# Tuning a minibinder against a bacterial SET domain protein

The binder covers a surface built from two regions of its target, a bacterial SET domain-containing protein-lysine N-methyltransferase. One is a patch rich in aromatic side chains; the other comprises the N-terminal strands and nearby charged loops. The starting minibinder, 79 residues long, meets them with its first and third helices. All structures and binding effects here are model predictions, not experimental findings.

Target sequence: MLNPDVTVSKSELEGIGLIAARDIPVGAVIWKMEPDTIQLTPDKISTVRSEYHKFIHHYKDRFIFVQDDRMYINHSCDPNTWWADDETLIAKRNIKADEEVTYDYATTEITEETMHKFACNCGAANCRGSVTPGDFKDPDFQKEHEGHLPSWTVAAIAASKTGNILS

Starting binder: DDLELLFRVYALIPELMARVVRRIDELGRGLTEEEFLEIMGEFIEENDLDEELAEKFRKKAREAFAKFMERVRRRAERR

The predicted pose of the binder on its target:
Amino acid sequence: MLNPDVTVSKSELEGIGLIAARDIPVGAVIWKMEPDTIQLTPDKISTVRSEYHKFIHHYKDRFIFVQDDRMYINHSCDPNTWWADDETLIAKRNIKADEEVTYDYATTEITEETMHKFACNCGAANCRGSVTPGDFKDPDFQKEHEGHLPSWTVAAIAASKTGNILS
Amino acid sequence: DDLELLFRVYALIPELMARVVRRIDELGRGLTEEEFLEIMGEFIEENDLDEELAEKFRKKAREAFAKFMERVRRRAERR
């Protein structure tokens, strides 16, 4: 379920995106996973054509197919939303009306199955220049998002520090 | 199968919505339902959608447009 004060619009970042239709206070829910969201096992995702993987996101030990307007949300290296839990995206700060709503894709997409490296032009002072599924390994990324990462990303960070592969 | 058909539909929705957003920008006003249906029909023809794909696409596109228009109305009312 997408916040009713967020709507599809022309994006200054990339094509079309999501904007705030009204001021949104810090901590407000931006998006929450619906109970009937289609979940895909690792075996099933291997049968999905690669061109459709951009609609698929990590979720715990599996994947989800996002069918709501979250599919329009663009990336920023200095986002105005982040995660309250595995299923809930919240405003990281106050969001002004007409401001574009963004999150950092690397907080959830930690493998090539759901995100390939891409050049980033978000314009943030801290822009990484490119976004990769390995960005979660960067200590500065980890500190910036502390307490606001999904459980599978937290687990992947822990595994990368011990040299073990989390399966 | 049904999952692949669903992905094909959802891959097309953002492209249609980009046209809708562009047309609204050009007109300086919202679209009527008739104007939307015309854009959707042209899109279906241009992409050579078969009958099964077109039927599912129309349903999802109408749902997407209705939701979009409701949110546009809320944005306009904040003035």

Each mutant is made from the best design so far and compared with it. Swaps always refer to binder residues.

## Tyr10→Gln

What happens when a ring in helix 1 becomes an amide? Predicted affinity is higher, and the swap is kept. Tyr10 lies against the target's Phe65, Gln67 and Met71. Glutamine keeps those neighbors, adds Phe55 and hydrogen-bonds to the backbone of Val66. The slimmer side chain probably helps by satisfying a polar group amid greasy ones.

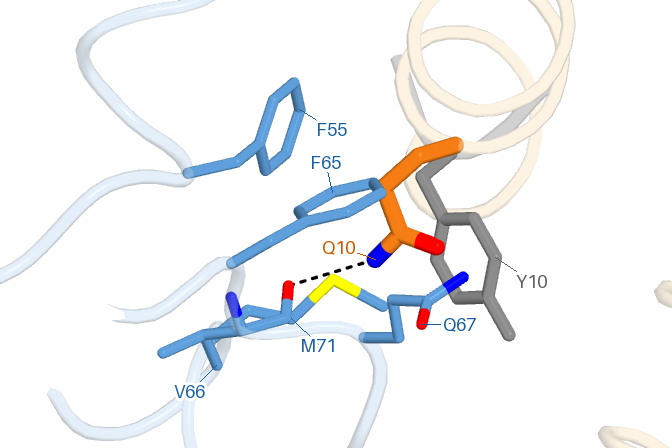
Tyr10→Gln beside target Phe55, Phe65, Val66, Gln67 and Met71, with the old side chain gray, the new orange and the target blue. These views use one predicted model apiece and draw its polar contacts as dashes; only those that persist from model to model count as bonds in the text.

## Arg78→Lys

Can lysine stand in for arginine in the C-terminal tail? Predicted binding is essentially unchanged, so Arg78 stays. Lysine still touches the target's Arg22 but gives up the Ala21 backbone hydrogen bond, the Ala97 contact and the Asp98 salt bridge. These peripheral interactions seem to contribute little.

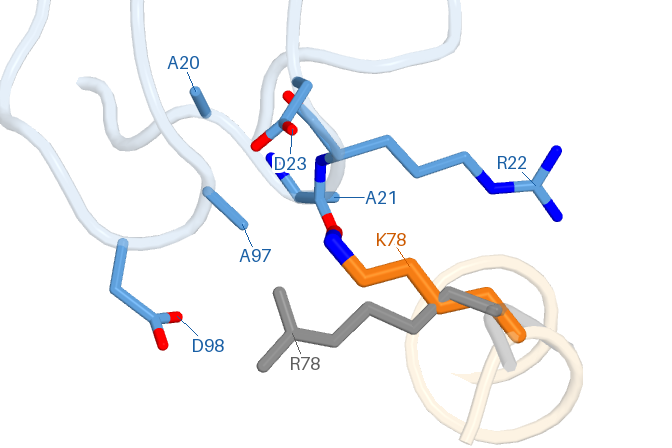
Arg78→Lys near target Ala21, Arg22, Ala97 and Asp98.

## Leu3→Asn + Met17→Phe + Arg71→Tyr

How do swaps in both contacting helices play out? The mutant is predicted to bind far worse and is dropped. Position 3 moves from the target's Leu40 and Lys44 to Ile38, and position 17 from Tyr72 to Val8 and Ile16. Tyr71 hydrogen-bonds to target Asp98 but lacks arginine's bonds to the Leu2 and Val6 backbone and its Asp69 salt bridge. Losing that anchor may matter, though no single swap can be blamed.

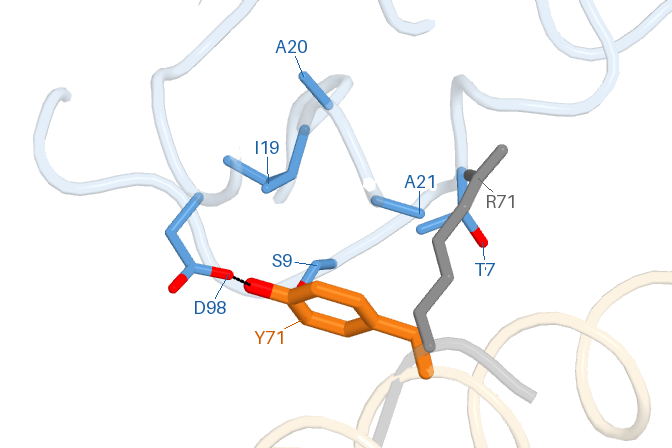
Arg71→Tyr near target Thr7, Ser9, Ile19 and Asp98, with the old binder laid onto the new pose.

## Leu3→Gln + Arg8→Tyr + Ala18→Leu

What follows from these swaps along helix 1? The design ranks far lower and is set aside. Beforehand, Leu3 meets the target's Leu40 and Lys44, Arg8 grazes Tyr52, and Ala18 touches Ile16. The mutant cannot be placed reliably on the target, leaving no new contacts to explain the drop.

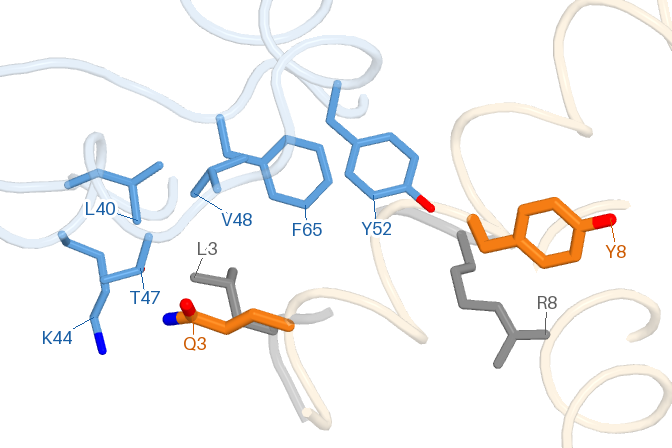
Leu3→Gln and Arg8→Tyr near target Leu40, Lys44 and Tyr52, with the mutant laid onto the earlier pose.

## Arg74→His

What does histidine do late in helix 3? Predicted affinity holds level, and Arg74 remains. Histidine retains the binder's backbone hydrogen bond to target Arg22, rests against that residue and adds side-chain bonds to it and Asp5. Extra bonds here may merely replace bonds to water.

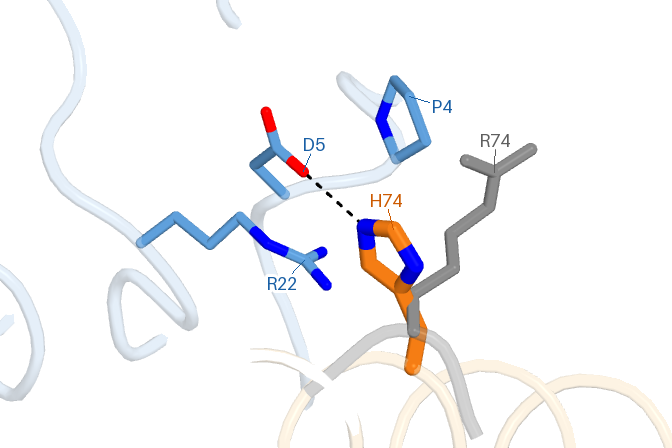
Arg74→His beside target Pro4, Asp5 and Arg22.

## Leu3→Ile

Does branching matter at the start of helix 1? The mutant ranks about the same and is not adopted. Position 3 trades the target's Leu40 and Lys44 for Ile38 and Phe65, suggesting that either aliphatic shape finds adequate nonpolar company.

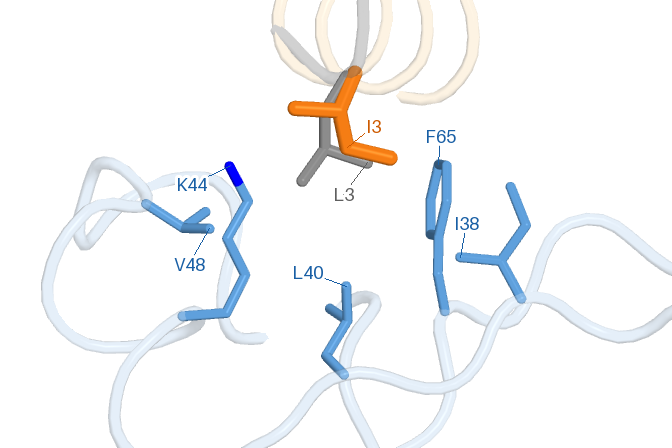
Leu3→Ile among target Ile38, Leu40, Lys44 and Phe65.

## Arg8→Gly + Gln10→Met

How does helix 1 respond to glycine and methionine? The pair is predicted to impair binding severely and is discarded. No dependable bound arrangement emerges. Methionine cannot make Gln10's hydrogen bond to target Val66, and glycine, replacing an arginine that only brushes target Tyr52, tends to loosen helices. Either could contribute.

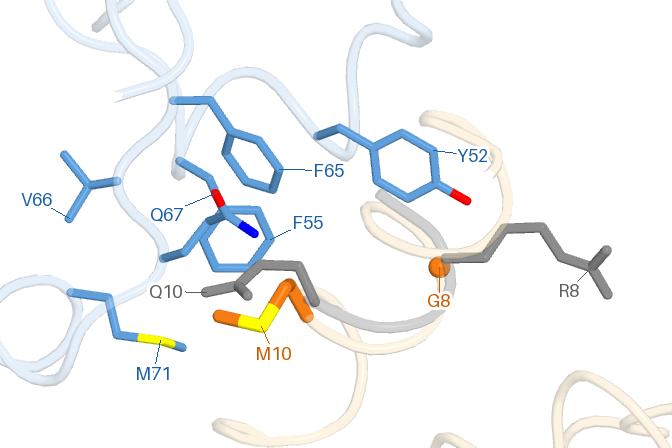
Arg8→Gly + Gln10→Met near target Tyr52, Phe55, Phe65, Val66 and Met71.

## Arg8→Leu

What if position 8 alone changes, to leucine? This mutant is expected to be a much weaker binder, so Arg8 stays. The binding position again becomes uncertain, which arginine's faint contact with target Tyr52 does not explain. Leucine suits helices, so Arg8's charge or polarity may be what counts. Its removal could also account for the drops with Tyr8 and Gly8.

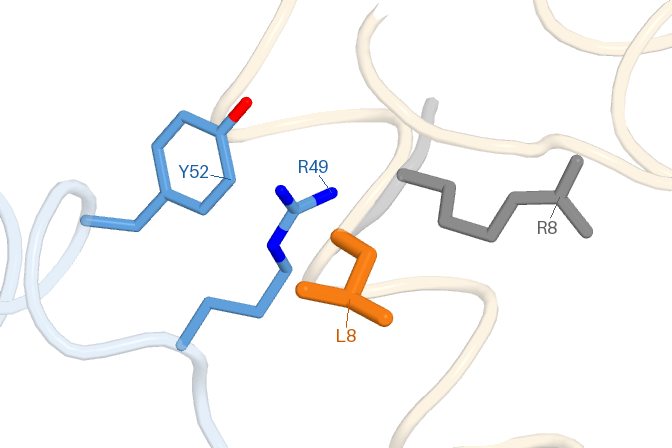
Arg8→Leu near target Arg49 and Tyr52.

## Phe7→Ile + Arg78→Met

What comes of aliphatic side chains in helix 1 and the tail? Predicted affinity is far lower, and neither swap is kept. Phe7 nestles among the target's Val48, Tyr52, Ile56 and Phe65; isoleucine no longer reaches Ile56, and neighboring contacts shift. Met78 retains only target Arg22, as the tolerated lysine does. An underfilled pocket at position 7 is thus the likelier cause, although that swap is not tested alone.

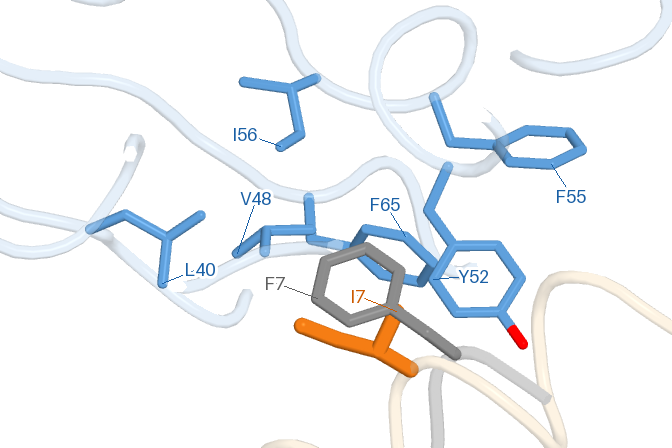
Phe7→Ile among target Val48, Tyr52, Ile56 and Phe65.

## Arg71→Asn

How does a short amide fare in helix 3? The swap is predicted to impair binding and is rejected. Asparagine touches the target's Thr7 and bonds to the Val8 backbone, but forfeits the Leu2 and Val6 backbone bonds and the Asp69 salt bridge. As with Tyr71, the inference is that this site favors arginine's long, charged arm and multiple hydrogen-bond donors.

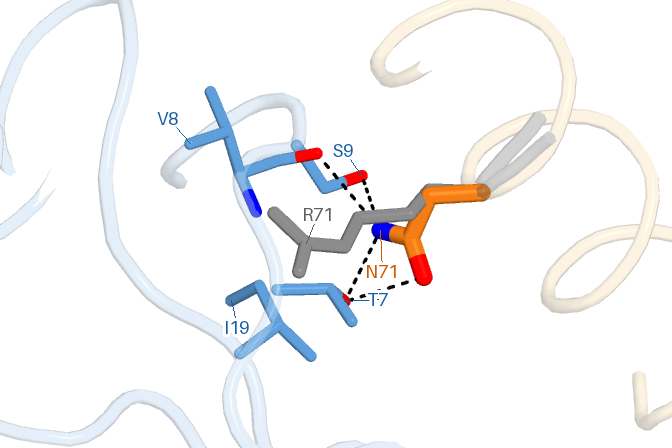
Arg71→Asn near target Thr7, Val8 and Ser9, with the old binder laid onto the new pose.

## Ile13→Arg + Asp25→Glu

What do longer, charged side chains bring to helix 1? Together they are predicted to improve binding, and both carry forward. Ile13 only skims the target's Met71 and Tyr72, whereas arginine bonds to the Gln67 backbone and forms a salt bridge with Asp69. Glu25 settles against target Lys10, which aspartate scarcely reaches. Both plausibly complement nearby charges, and the credit cannot be divided.

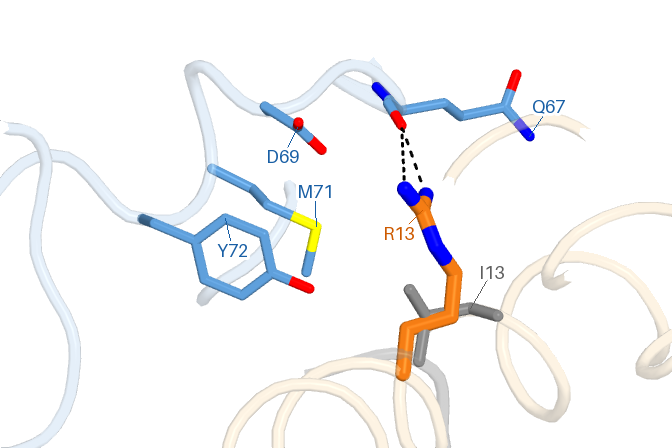
Ile13→Arg beside target Gln67, Asp69, Met71 and Tyr72.

## Ala18→Tyr + Glu33→Arg + Ala76→Tyr

What is the effect of one swap in each helix? The mutant is predicted to bind better and becomes the best design so far. Tyr18 touches target Ile16, as alanine does, while positions 33 and 76 make no lasting contact before or after. Elsewhere, binder Arg13 gains target Met71, Val21 gains Val8, and Arg75 bonds to Ser9. A subtle reseating may help, but the contacts single out no swap.

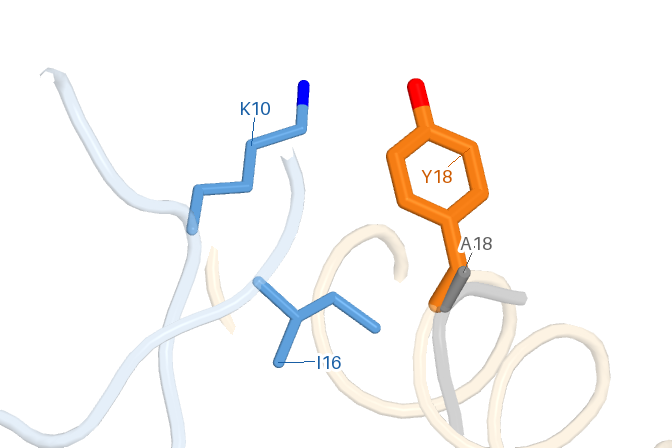
Ala18→Tyr beside target Lys10 and Ile16.

## Asp1→Ser + Phe68→Val

What about smaller residues at the N-terminus and in helix 3? The ranking hardly moves, and neither is adopted. Position 1 has no steady target partner either way. Phe68 lies on target Val8, while valine just grazes Thr7, Val8 and Asp69, so the ring appears dispensable.

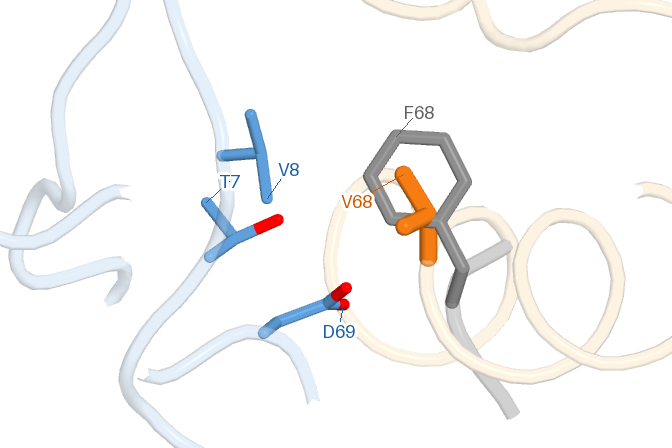
Phe68→Val near target Thr7, Val8 and Asp69.

## Tyr18→Glu

Can an acid replace this helix 1 ring? The mutant is predicted to bind about equally well, and Tyr18 stays. Glutamate also contacts target Ile16, suggesting that the earlier gain does not depend on an aromatic side chain here.

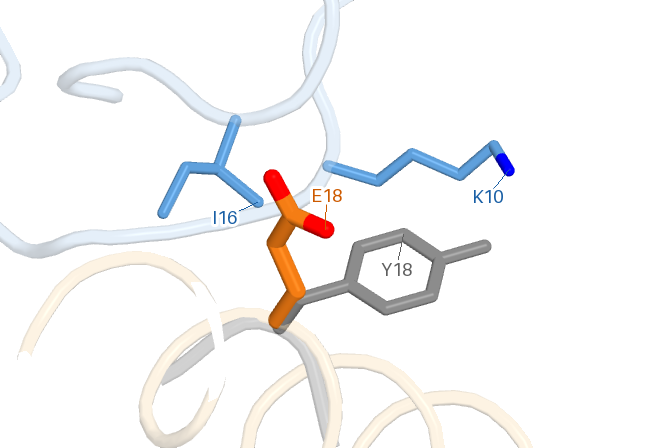
Tyr18→Glu beside target Lys10 and Ile16.

## Arg13→Trp + Arg75→Trp

How does tryptophan compare with arginine in helices 1 and 3? The mutant is expected to be a far weaker binder and is dropped. Trp13 hydrogen-bonds to target Tyr72 but loses the links to Gln67, Asp69 and Met71. Trp75 keeps target Ala21 but loses the Ser9 bond and Asp98 salt bridge. Neutral rings probably suit these acidic sites poorly, though their separate costs are unknown.

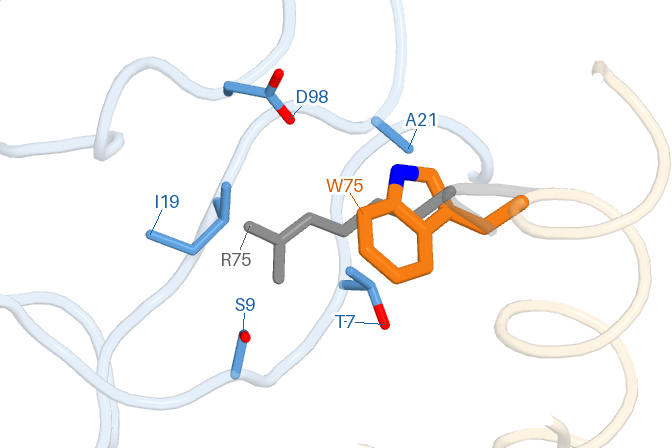
Arg75→Trp near target Ser9, Ala21 and Asp98.

## Arg78→Tyr

What does an aromatic residue do in the tail? Predicted affinity is much the same, so Arg78 remains. Tyr78 exchanges side-chain contacts with the target's Arg22, Ala97 and Asp98 for a backbone bond to Arg22. Binder Arg79 takes up a salt bridge with Asp98, perhaps compensating.

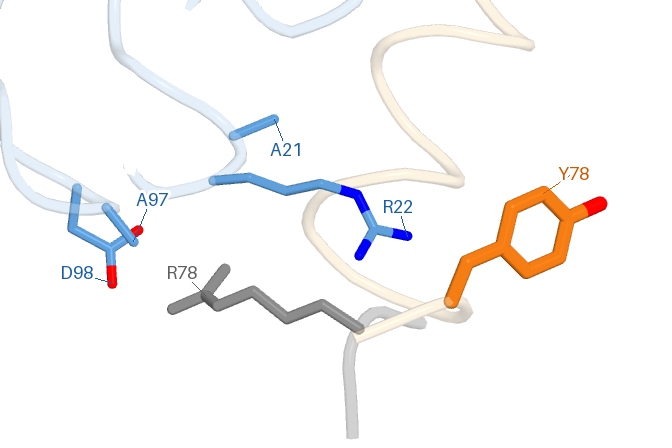
Arg78→Tyr near target Arg22, Ala97 and Asp98.

## The resulting design

The overall best carries Tyr10→Gln + Ile13→Arg + Ala18→Tyr + Asp25→Glu + Glu33→Arg + Ala76→Tyr. It ranks far higher than the start, with a confidently predicted interface.

Final binder: DDLELLFRVQALRPELMYRVVRRIEELGRGLTREEFLEIMGEFIEENDLDEELAEKFRKKAREAFAKFMERVRRRYERR

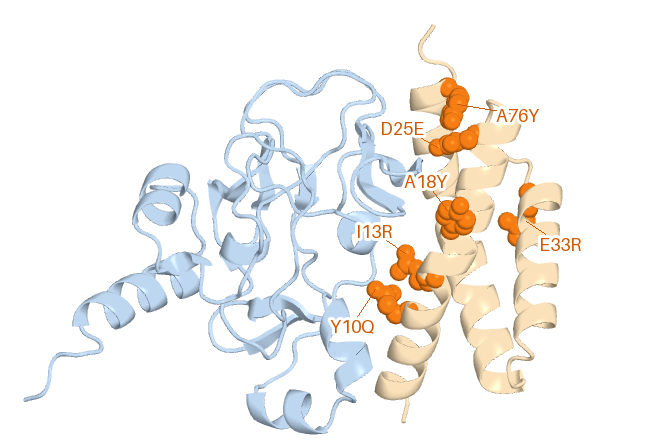
The final complex, with the target pale blue, the binder pale orange and side chains differing from the start as orange spheres.

## What this target wants

The predictions favor a nonpolar center secured by polar anchors. In helix 1, Phe7 fills the pocket around target Tyr52 and Phe65, Gln10 bonds to the Val66 backbone, and Pro14 and Met17 cover Tyr72. In helix 3, Arg71 grips the target's N-terminal backbone. Arg13, Arg75 and Glu25 face target Asp69, Asp98 and Lys10 respectively, although their support comes only from combined swaps.

Binder positions 3, 18, 68, 74 and 78 each tolerate at least one alternative. The predictions argue against replacing Arg8, despite its slight contact, or shortening Arg71, and more tentatively against shrinking Phe7 or trading the arginines facing acidic residues for bulky neutral rings.